# Refining a nanobody against the OCT domain of OBGC1

The target is the OCT domain of the probable GTP-binding protein OBGC1, chloroplastic, from rice (*Oryza sativa* subsp. *japonica*).

Target sequence: ERRAPMNEFEIFHDKGTNTWNVVGAGIERFVQMTNWQYSESLKRFQHALEACGVNKTLIKRGVKEGDTVVVGEMEMVWTD

Starting nanobody: QVQLVESGGGSVQAGGSLRLSCAASGSTFSIYNMGWYRQAPGKQRELVAAIESDGSTDYADFVKGRFTISRDNAKNTVYLQMNSLKPEDTAVYYCKAVYTSPDSRLAILLYWGQGTQVTVSS

A model of the two together, with the target as the first chain:
Amino acid sequence: ERRAPMNEFEIFHDKGTNTWNVVGAGIERFVQMTNWQYSESLKRFQHALEACGVNKTLIKRGVKEGDTVVVGEMEMVWTD
Amino acid sequence: QVQLVESGGGSVQAGGSLRLSCAASGSTFSIYNMGWYRQAPGKQRELVAAIESDGSTDYADFVKGRFTISRDNAKNTVYLQMNSLKPEDTAVYYCKAVYTSPDSRLAILLYWGQGTQVTVSS
Repeated sequence: ERRAPMNEFEIFHDKGTNTWNVVGAGIERFVQMTNWQYSESLKRFQHALEACGVNKTLIKRGVKEGDTVVVGEMEMVWTD
Repeated sequence: QVQLVESGGGSVQAGGSLRLSCAASGSTFSIYNMGWYRQAPGKQRELVAAIESDGSTDYADFVKGRFTISRDNAKNTVYLQMNSLKPEDTAVYYCKAVYTSPDSRLAILLYWGQGTQVTVSS
């Protein structure tokens, strides 16, 4: 069974709530496997999103300081 | 996952005091930025007080020195001491933990608590 890579994601923007939804099977699997109680895992998760192009895509789409970014079931906040 | 459990809410007469507690699970509490928010019926959730991992604090203007946020990293707990309570402080109070890093544009919202009711009568 092929596992979807993290760089296969889509981003949906809800302008009404300024919420960006990042959807991808690989990303969602990584969220499930991350140990949220361990700081090195949190840093690795942040870096993995940037490495797979999520940050770059958000910037191109016009994300602003303070916007909500939902990745799997995890809520994140964009900071400049 | 990080879990946050709020406690200390209740009913009090105007002018009274309450101390809210928010206990966090996990070994990395000291790296979290912590905050208290409140939501009254029909209103949006609003920041009350925040304390960063380095101990820096910030308060909403409506607090006007009546509330104090503090943290005890040894107990994985953040507190909100609320003095001189007014009826307009009636709300559900929520604890929030956020992980930030200077190396990332995406801060992680680790958890909202389930909330604790504060009711201030006349």

Everything said here about structure and binding comes from computational prediction, not from measurement.

## The centre of CDR3

The first mutant carries Ile108→Glu, in the middle of the binder's long CDR3 loop (residues are counted straight along each chain). The mutation is predicted to be helpful, and it is carried forward. In the starting design, Ile108 lies against the target's Trp36, Leu42, Gln46 and Met76. Glu108 gives up that mostly hydrophobic surface and instead contacts Val77, with a hydrogen bond between the two backbones. The model shows no salt bridge for the new acid. A plausible reading is that this position sits in a more polar setting than the isoleucine suggested. There are smaller shifts nearby: the binder's Thr28 and Ile31 gain contacts with Gln37 and Tyr38, while Tyr99 and Arg105 lose a few of theirs.

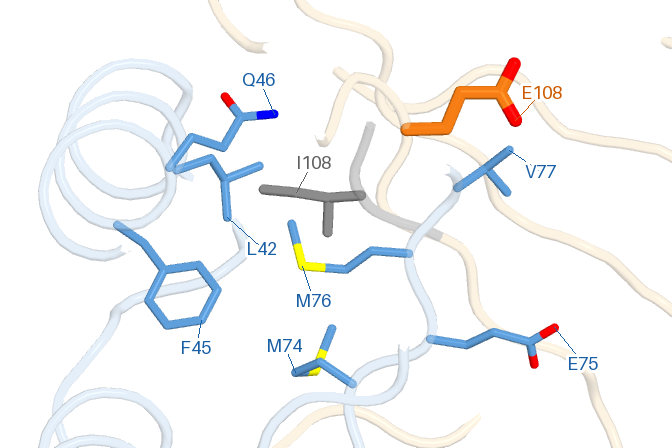
Close-up of Ile108→Glu, with the old side chain in gray, the new one in orange and target residues, including Leu42, Met76 and Val77, in blue. Only one of the repeated predictions is pictured each time, with dashes for its possible hydrogen bonds; the text counts only contacts that most of the models share.

The next mutant combines Ser101→Ala and Leu106→Tyr, both in CDR3. It comes out far behind the running best in the prediction, so neither mutation is kept. Before the change, Ser101 makes only slight contact with the target's Lys43 and Gln46. Leu106 is much more engaged: it nestles among Leu49, Val69, Met76 and Trp78, and its backbone hydrogen-bonds to Gln46. With both changes in place, the model no longer settles on a reliable arrangement, so there are no new contacts to interpret. Tyrosine is bulkier than leucine and carries a polar hydroxyl, which may suit that hydrophobic site poorly, but the pair was not tested apart.

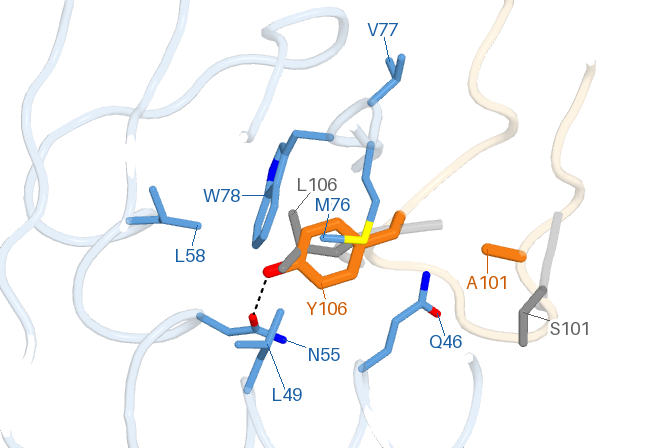
Close-up of Leu106→Tyr and Ser101→Ala, with target residues including Gln46, Leu49, Met76 and Trp78.

## CDR1 and the far end of CDR3

Tyr32→Ile moves the focus to CDR1. The calculation strongly disfavors this mutation, and Tyr32 stays. In the running best, the side chain of Tyr32 hydrogen-bonds to the backbone of the target's Trp36. Isoleucine has no polar group with which to replace that bond, which probably contributes to the drop. The mutant yields no dependable pose, so what happens to the rest of the interface remains unclear.

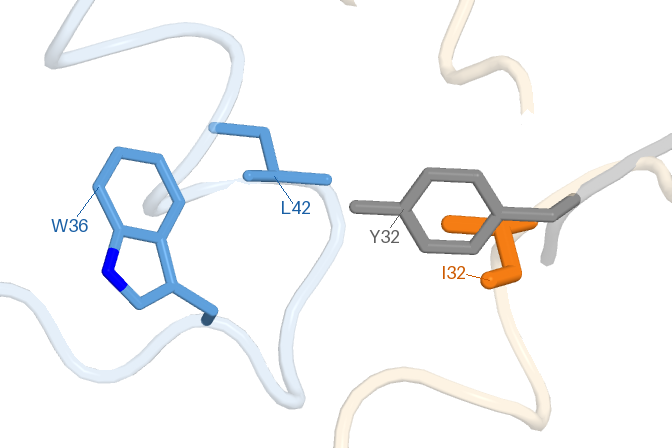
Close-up of Tyr32→Ile, with the target's Trp36 and Leu42.

Another mutant pairs Ser27→Ile in CDR1 with Tyr111→Asp near the end of CDR3. Predicted affinity decreases sharply, and both mutations are dropped. Ser27 only grazes the target's Gln37, whereas Tyr111 rests against Met74. Replacing a large aromatic ring with a small, charged aspartate would be expected to weaken the contact with methionine. Still, the binding arrangement becomes uncertain once both residues change, and the result cannot be assigned to either one.

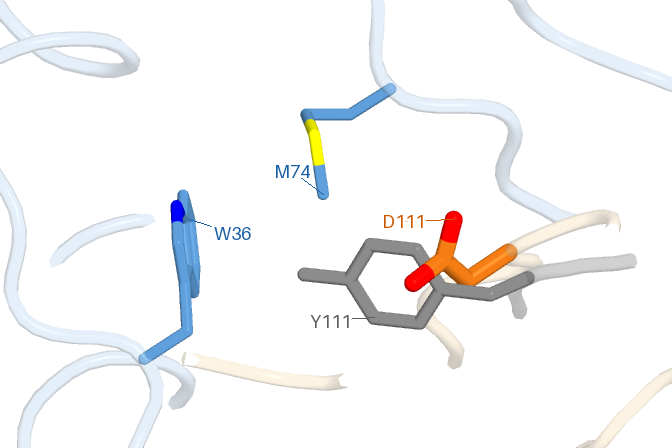
Close-up of Tyr111→Asp, with the target's Trp36 and Met74.

## The polar contacts of CDR3

At position 101 again, the next mutant has Ser101→Asn on its own. It comes out far ahead in the prediction and becomes the running best. Where Ser101 had only a marginal contact with Lys43 and Gln46, Asn101 lies against Gln46 and hydrogen-bonds to it. The likely benefit is an amide side chain that is large enough to reach a polar partner serine barely met. Ala107 loses its contact with Thr79, evidently a tolerable change in the model.

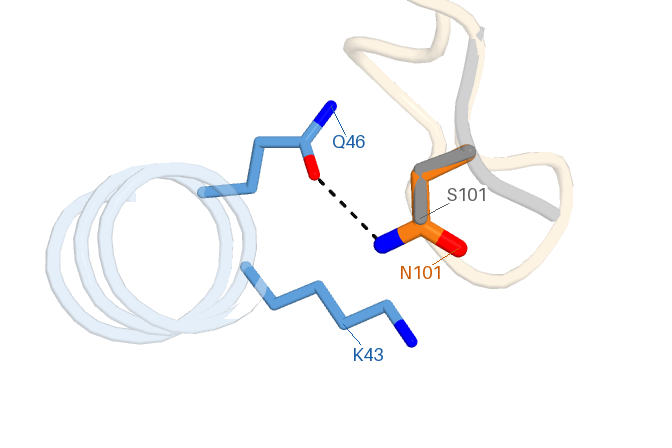
Close-up of Ser101→Asn, with the target's Lys43 and Gln46.

Arg105→His tests a residue close to the target's Trp78, Thr79 and Asp80. The mutation is predicted to be harmless, neither better nor worse to any meaningful degree, and arginine is retained. Histidine keeps the contacts with Trp78 and Asp80, the backbone pairing with Thr79 and the side-chain hydrogen bond to Thr79's backbone. Only the salt bridge with Asp80 disappears. This suggests that a polar side chain can serve here without that salt bridge.

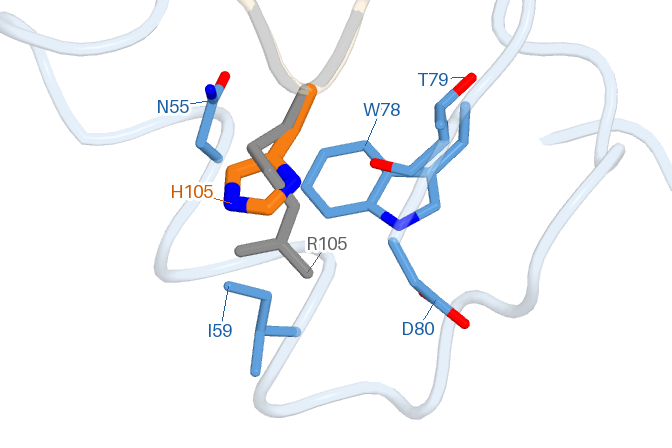
Close-up of Arg105→His, with target residues including Trp78, Thr79 and Asp80.

At the same position, Arg105→Ile is predicted to be severely harmful, and it is not kept. Isoleucine can offer neither the salt bridge to Asp80 nor the side-chain hydrogen bond to Thr79. Since histidine did well without the salt bridge, the loss of polarity altogether is the more likely problem. The model gives no trustworthy pose for this mutant, so its actual contacts cannot be compared.

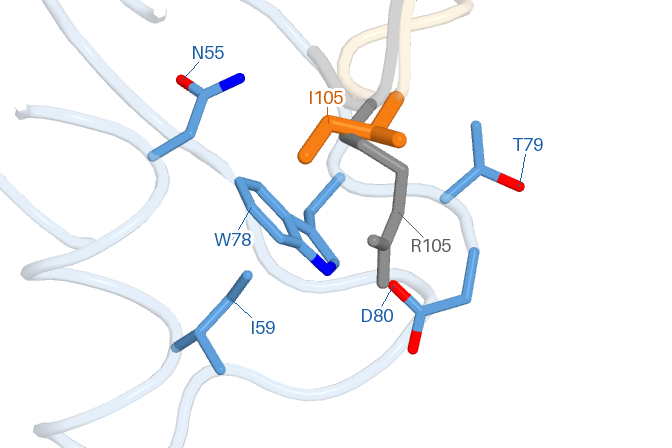
Close-up of Arg105→Ile, with target residues including Trp78, Thr79 and Asp80.

Asn101→Leu then replaces the newly adopted asparagine. Predicted affinity decreases greatly, and Asn101 remains. Leu101 still touches Gln46 and adds Lys43, but the hydrogen bond to Gln46 is gone. Leucine is similar in size to asparagine but cannot hydrogen-bond through its side chain, so polarity seems to matter more than bulk here. Elsewhere, Ser104 loses its contact with Gln46, while Ala107, Leu109 and Leu110 each gain one. These modest changes do not fully account for so large a fall.

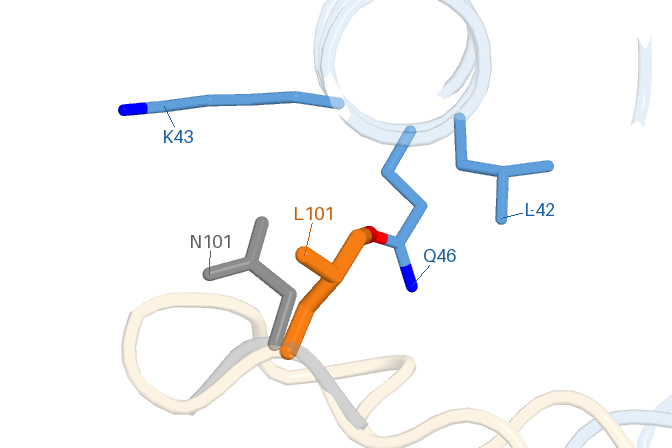
Close-up of Asn101→Leu, with the target's Leu42, Lys43 and Gln46.

## The hydrophobic stretch of CDR3

Tyr99→Ser and Leu109→Asn are made together. The double mutant is heavily disfavored by the calculation, and the running best is unchanged. Tyr99 lies on the target's Ser39 and Leu42. Leu109 covers Trp36, Phe45, Gln46 and Met76, much of the surface that Ile108 occupied in the starting design. The two mutations remove an aromatic ring and place a polar amide on a largely hydrophobic patch, a probable source of trouble. No well-defined pose emerges, and the two effects cannot be separated.

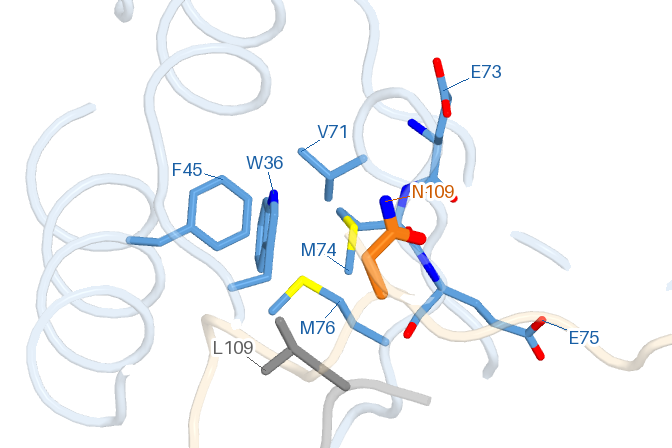
Close-up of Leu109→Asn, laid onto the earlier design's pose, with target residues including Trp36, Phe45 and Met76.

Arg105→Gln with Leu109→Phe gives a different pairing. This mutant comes out level with the running best, which stays as it is. Gln105 keeps its contact with Trp78 and the backbone pairing with Thr79, but loses its polar side-chain interactions. Phe109 still covers Phe45, Gln46 and Met76, exchanging Trp36 for Leu42 and Met74. Large hydrophobic side chains therefore appear acceptable at 109, although one change could be masking the other. Tyr32 also loses its hydrogen bond to Trp36 here without a net penalty, so that bond may not be indispensable in every context.

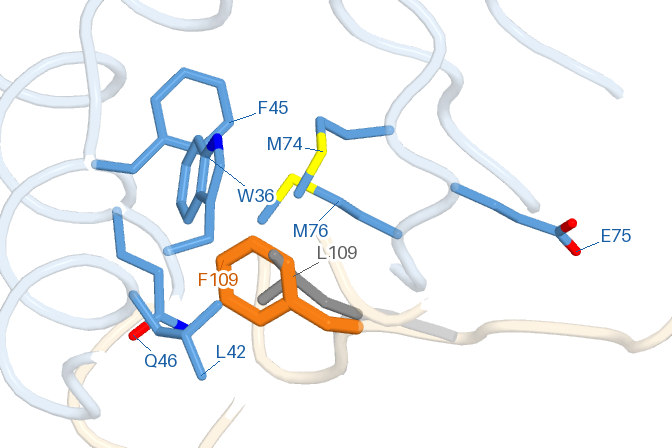
Close-up of Leu109→Phe, with target residues including Trp36, Leu42, Phe45 and Met76.

Leu109→Pro alone is predicted to be very harmful, and it is rejected. Proline is also nonpolar, but it is smaller than leucine and its ring restricts the backbone. That rigidity may be hard to accommodate in this loop. The predicted arrangement is too uncertain to show which contacts survive.

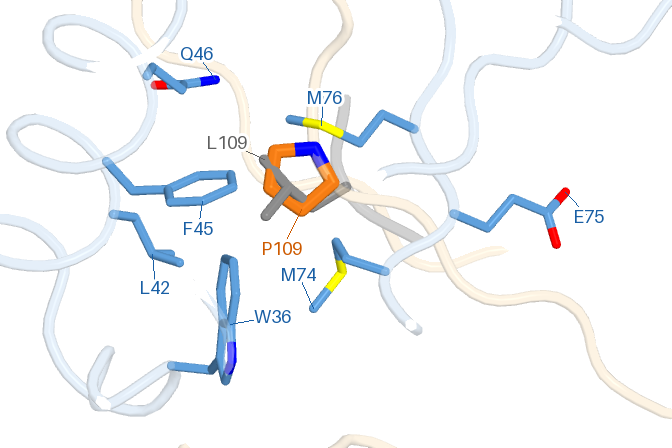
Close-up of Leu109→Pro, with target residues including Trp36, Phe45 and Met76.

One residue further along, Leu110→Pro also falls far behind in the prediction, and Leu110 is kept. Leu110 contacts the target's Glu75 and pairs with it backbone to backbone. Proline lacks the backbone N–H group that other residues have and is less flexible, so it is a doubtful substitute in a segment that pairs through its backbone. Again, no reliable pose is available to confirm this.

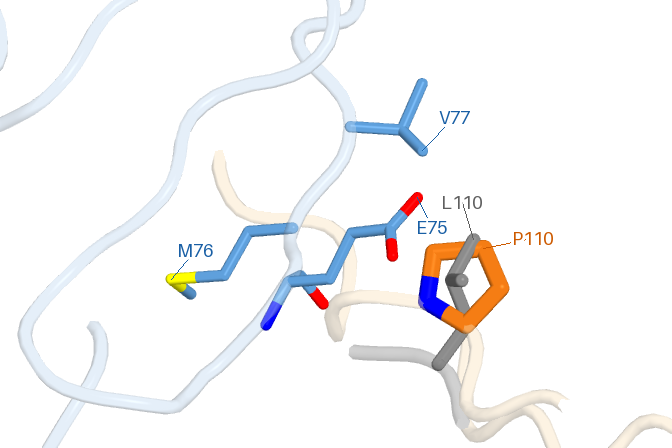
Close-up of Leu110→Pro, laid onto the earlier design's pose, with the target's Glu75, Met76 and Val77.

Ala107→Gly and Leu109→Ile are introduced together. The combination is favored by the calculation, a clear gain rather than a dramatic one, and both mutations are carried forward. Gly107 preserves the backbone pairing with Val77. Ile109 keeps Trp36, Gln46 and Met76, and contacts Leu42 in place of Phe45. Ser104 also gains a backbone hydrogen bond to Thr79. Isoleucine's branched shape may fit the hydrophobic patch slightly better, but the smaller glycine could equally be responsible.

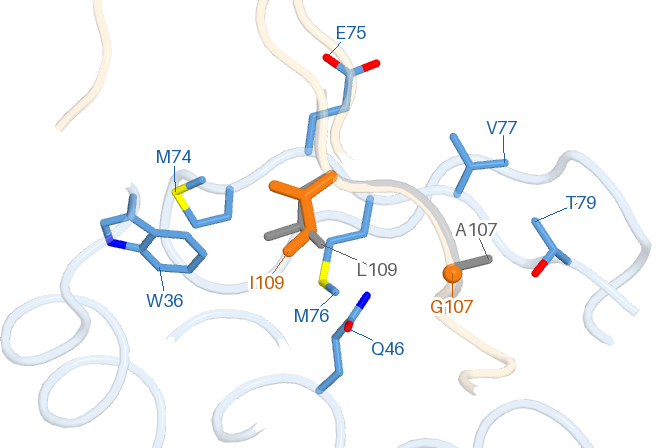
Close-up of Leu109→Ile and Ala107→Gly, with target residues including Trp36, Gln46, Met76 and Val77.

## Positions 101, 105 and 110

Asn101→Gln keeps the amide but lengthens the side chain. Predicted affinity decreases, plainly though not drastically, and asparagine stays. Gln101 touches Lys43 and Gln46 but loses the hydrogen bond to Gln46. The extra length probably places the amide less favorably.

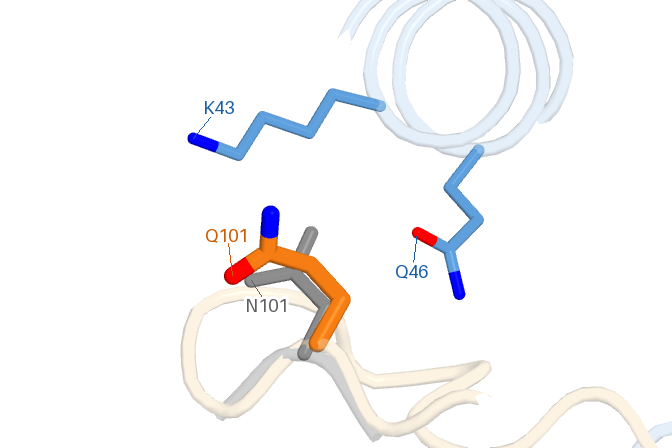
Close-up of Asn101→Gln, with the target's Lys43 and Gln46.

With Arg105→Lys, the positive charge is preserved. The mutation makes essentially no difference in the prediction, and arginine is retained. Lys105 keeps the contact with Trp78 and the backbone pairing with Thr79, and its backbone makes a further hydrogen bond to Thr79, as does that of Gly107. The salt bridge to Asp80 is absent. As with histidine, a polar side chain seems sufficient without it.

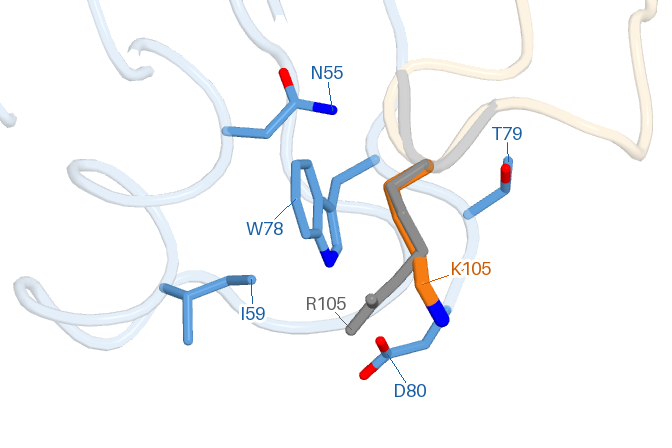
Close-up of Arg105→Lys, with target residues including Trp78, Thr79 and Asp80.

Leu110→Met exchanges one hydrophobic side chain for another. It comes out behind the running best, by a plain margin, and is not adopted. Met110 retains both the backbone pairing and the contact with Glu75, and even adds Val77. The contacts therefore do not explain the decline; methionine's greater flexibility is one possible factor.

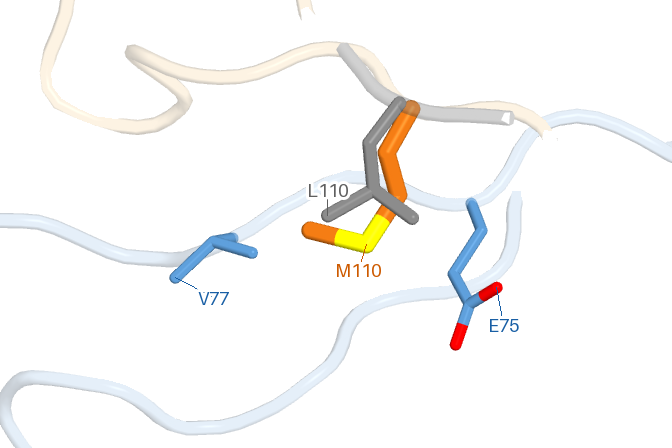
Close-up of Leu110→Met, with the target's Glu75 and Val77.

## The assembled interface

The overall best is the design carrying Ser101→Asn, Ala107→Gly, Ile108→Glu and Leu109→Ile. It is predicted to be far better than the starting nanobody, with a confidently modelled interface.

Final nanobody: QVQLVESGGGSVQAGGSLRLSCAASGSTFSIYNMGWYRQAPGKQRELVAAIESDGSTDYADFVKGRFTISRDNAKNTVYLQMNSLKPEDTAVYYCKAVYTNPDSRLGEILYWGQGTQVTVSS

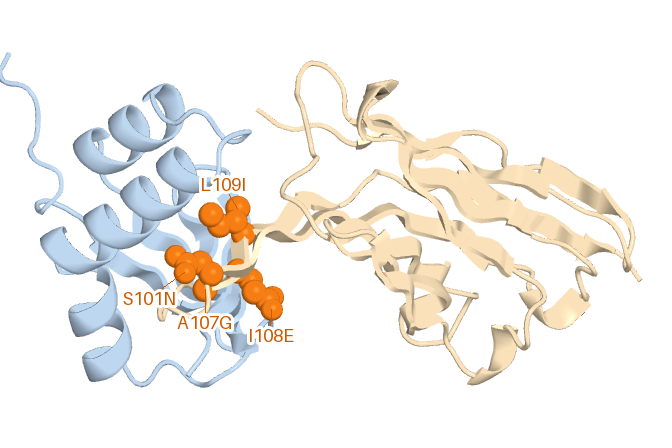
The whole final complex, with the target in pale blue, the binder in pale orange and the side chains that differ from the start as orange spheres.

## What this target wants from a binder

The predictions favor a CDR3 that pairs with the target's strand residues Glu75 and Val77 and with neighboring Thr79 through its backbone, while its side chains divide the work. Position 101 favors a compact amide that can hydrogen-bond to Gln46; leucine and the longer glutamine both lose that bond and fare worse. Position 109 favors a hydrophobic side chain over Trp36, Gln46 and Met76. Isoleucine and phenylalanine look suitable, though each was tested alongside another change, while proline is best avoided and asparagine is suspect.

At 108, glutamate is preferred to isoleucine. At 105, arginine, histidine and lysine are interchangeable in the predictions, and glutamine appears tolerable, but isoleucine is not. Leucine remains the best choice tried at 110, where proline is especially unfavorable. Glycine at 107 is compatible with the best design, but its own contribution is unknown.

Around this core, Tyr32 is worth keeping over isoleucine. Tyr99, Leu106 and Tyr111 make sensible hydrophobic contacts, and replacing them coincided with steep predicted losses, but always together with a second mutation. The cautious course is to preserve them until each is tested alone.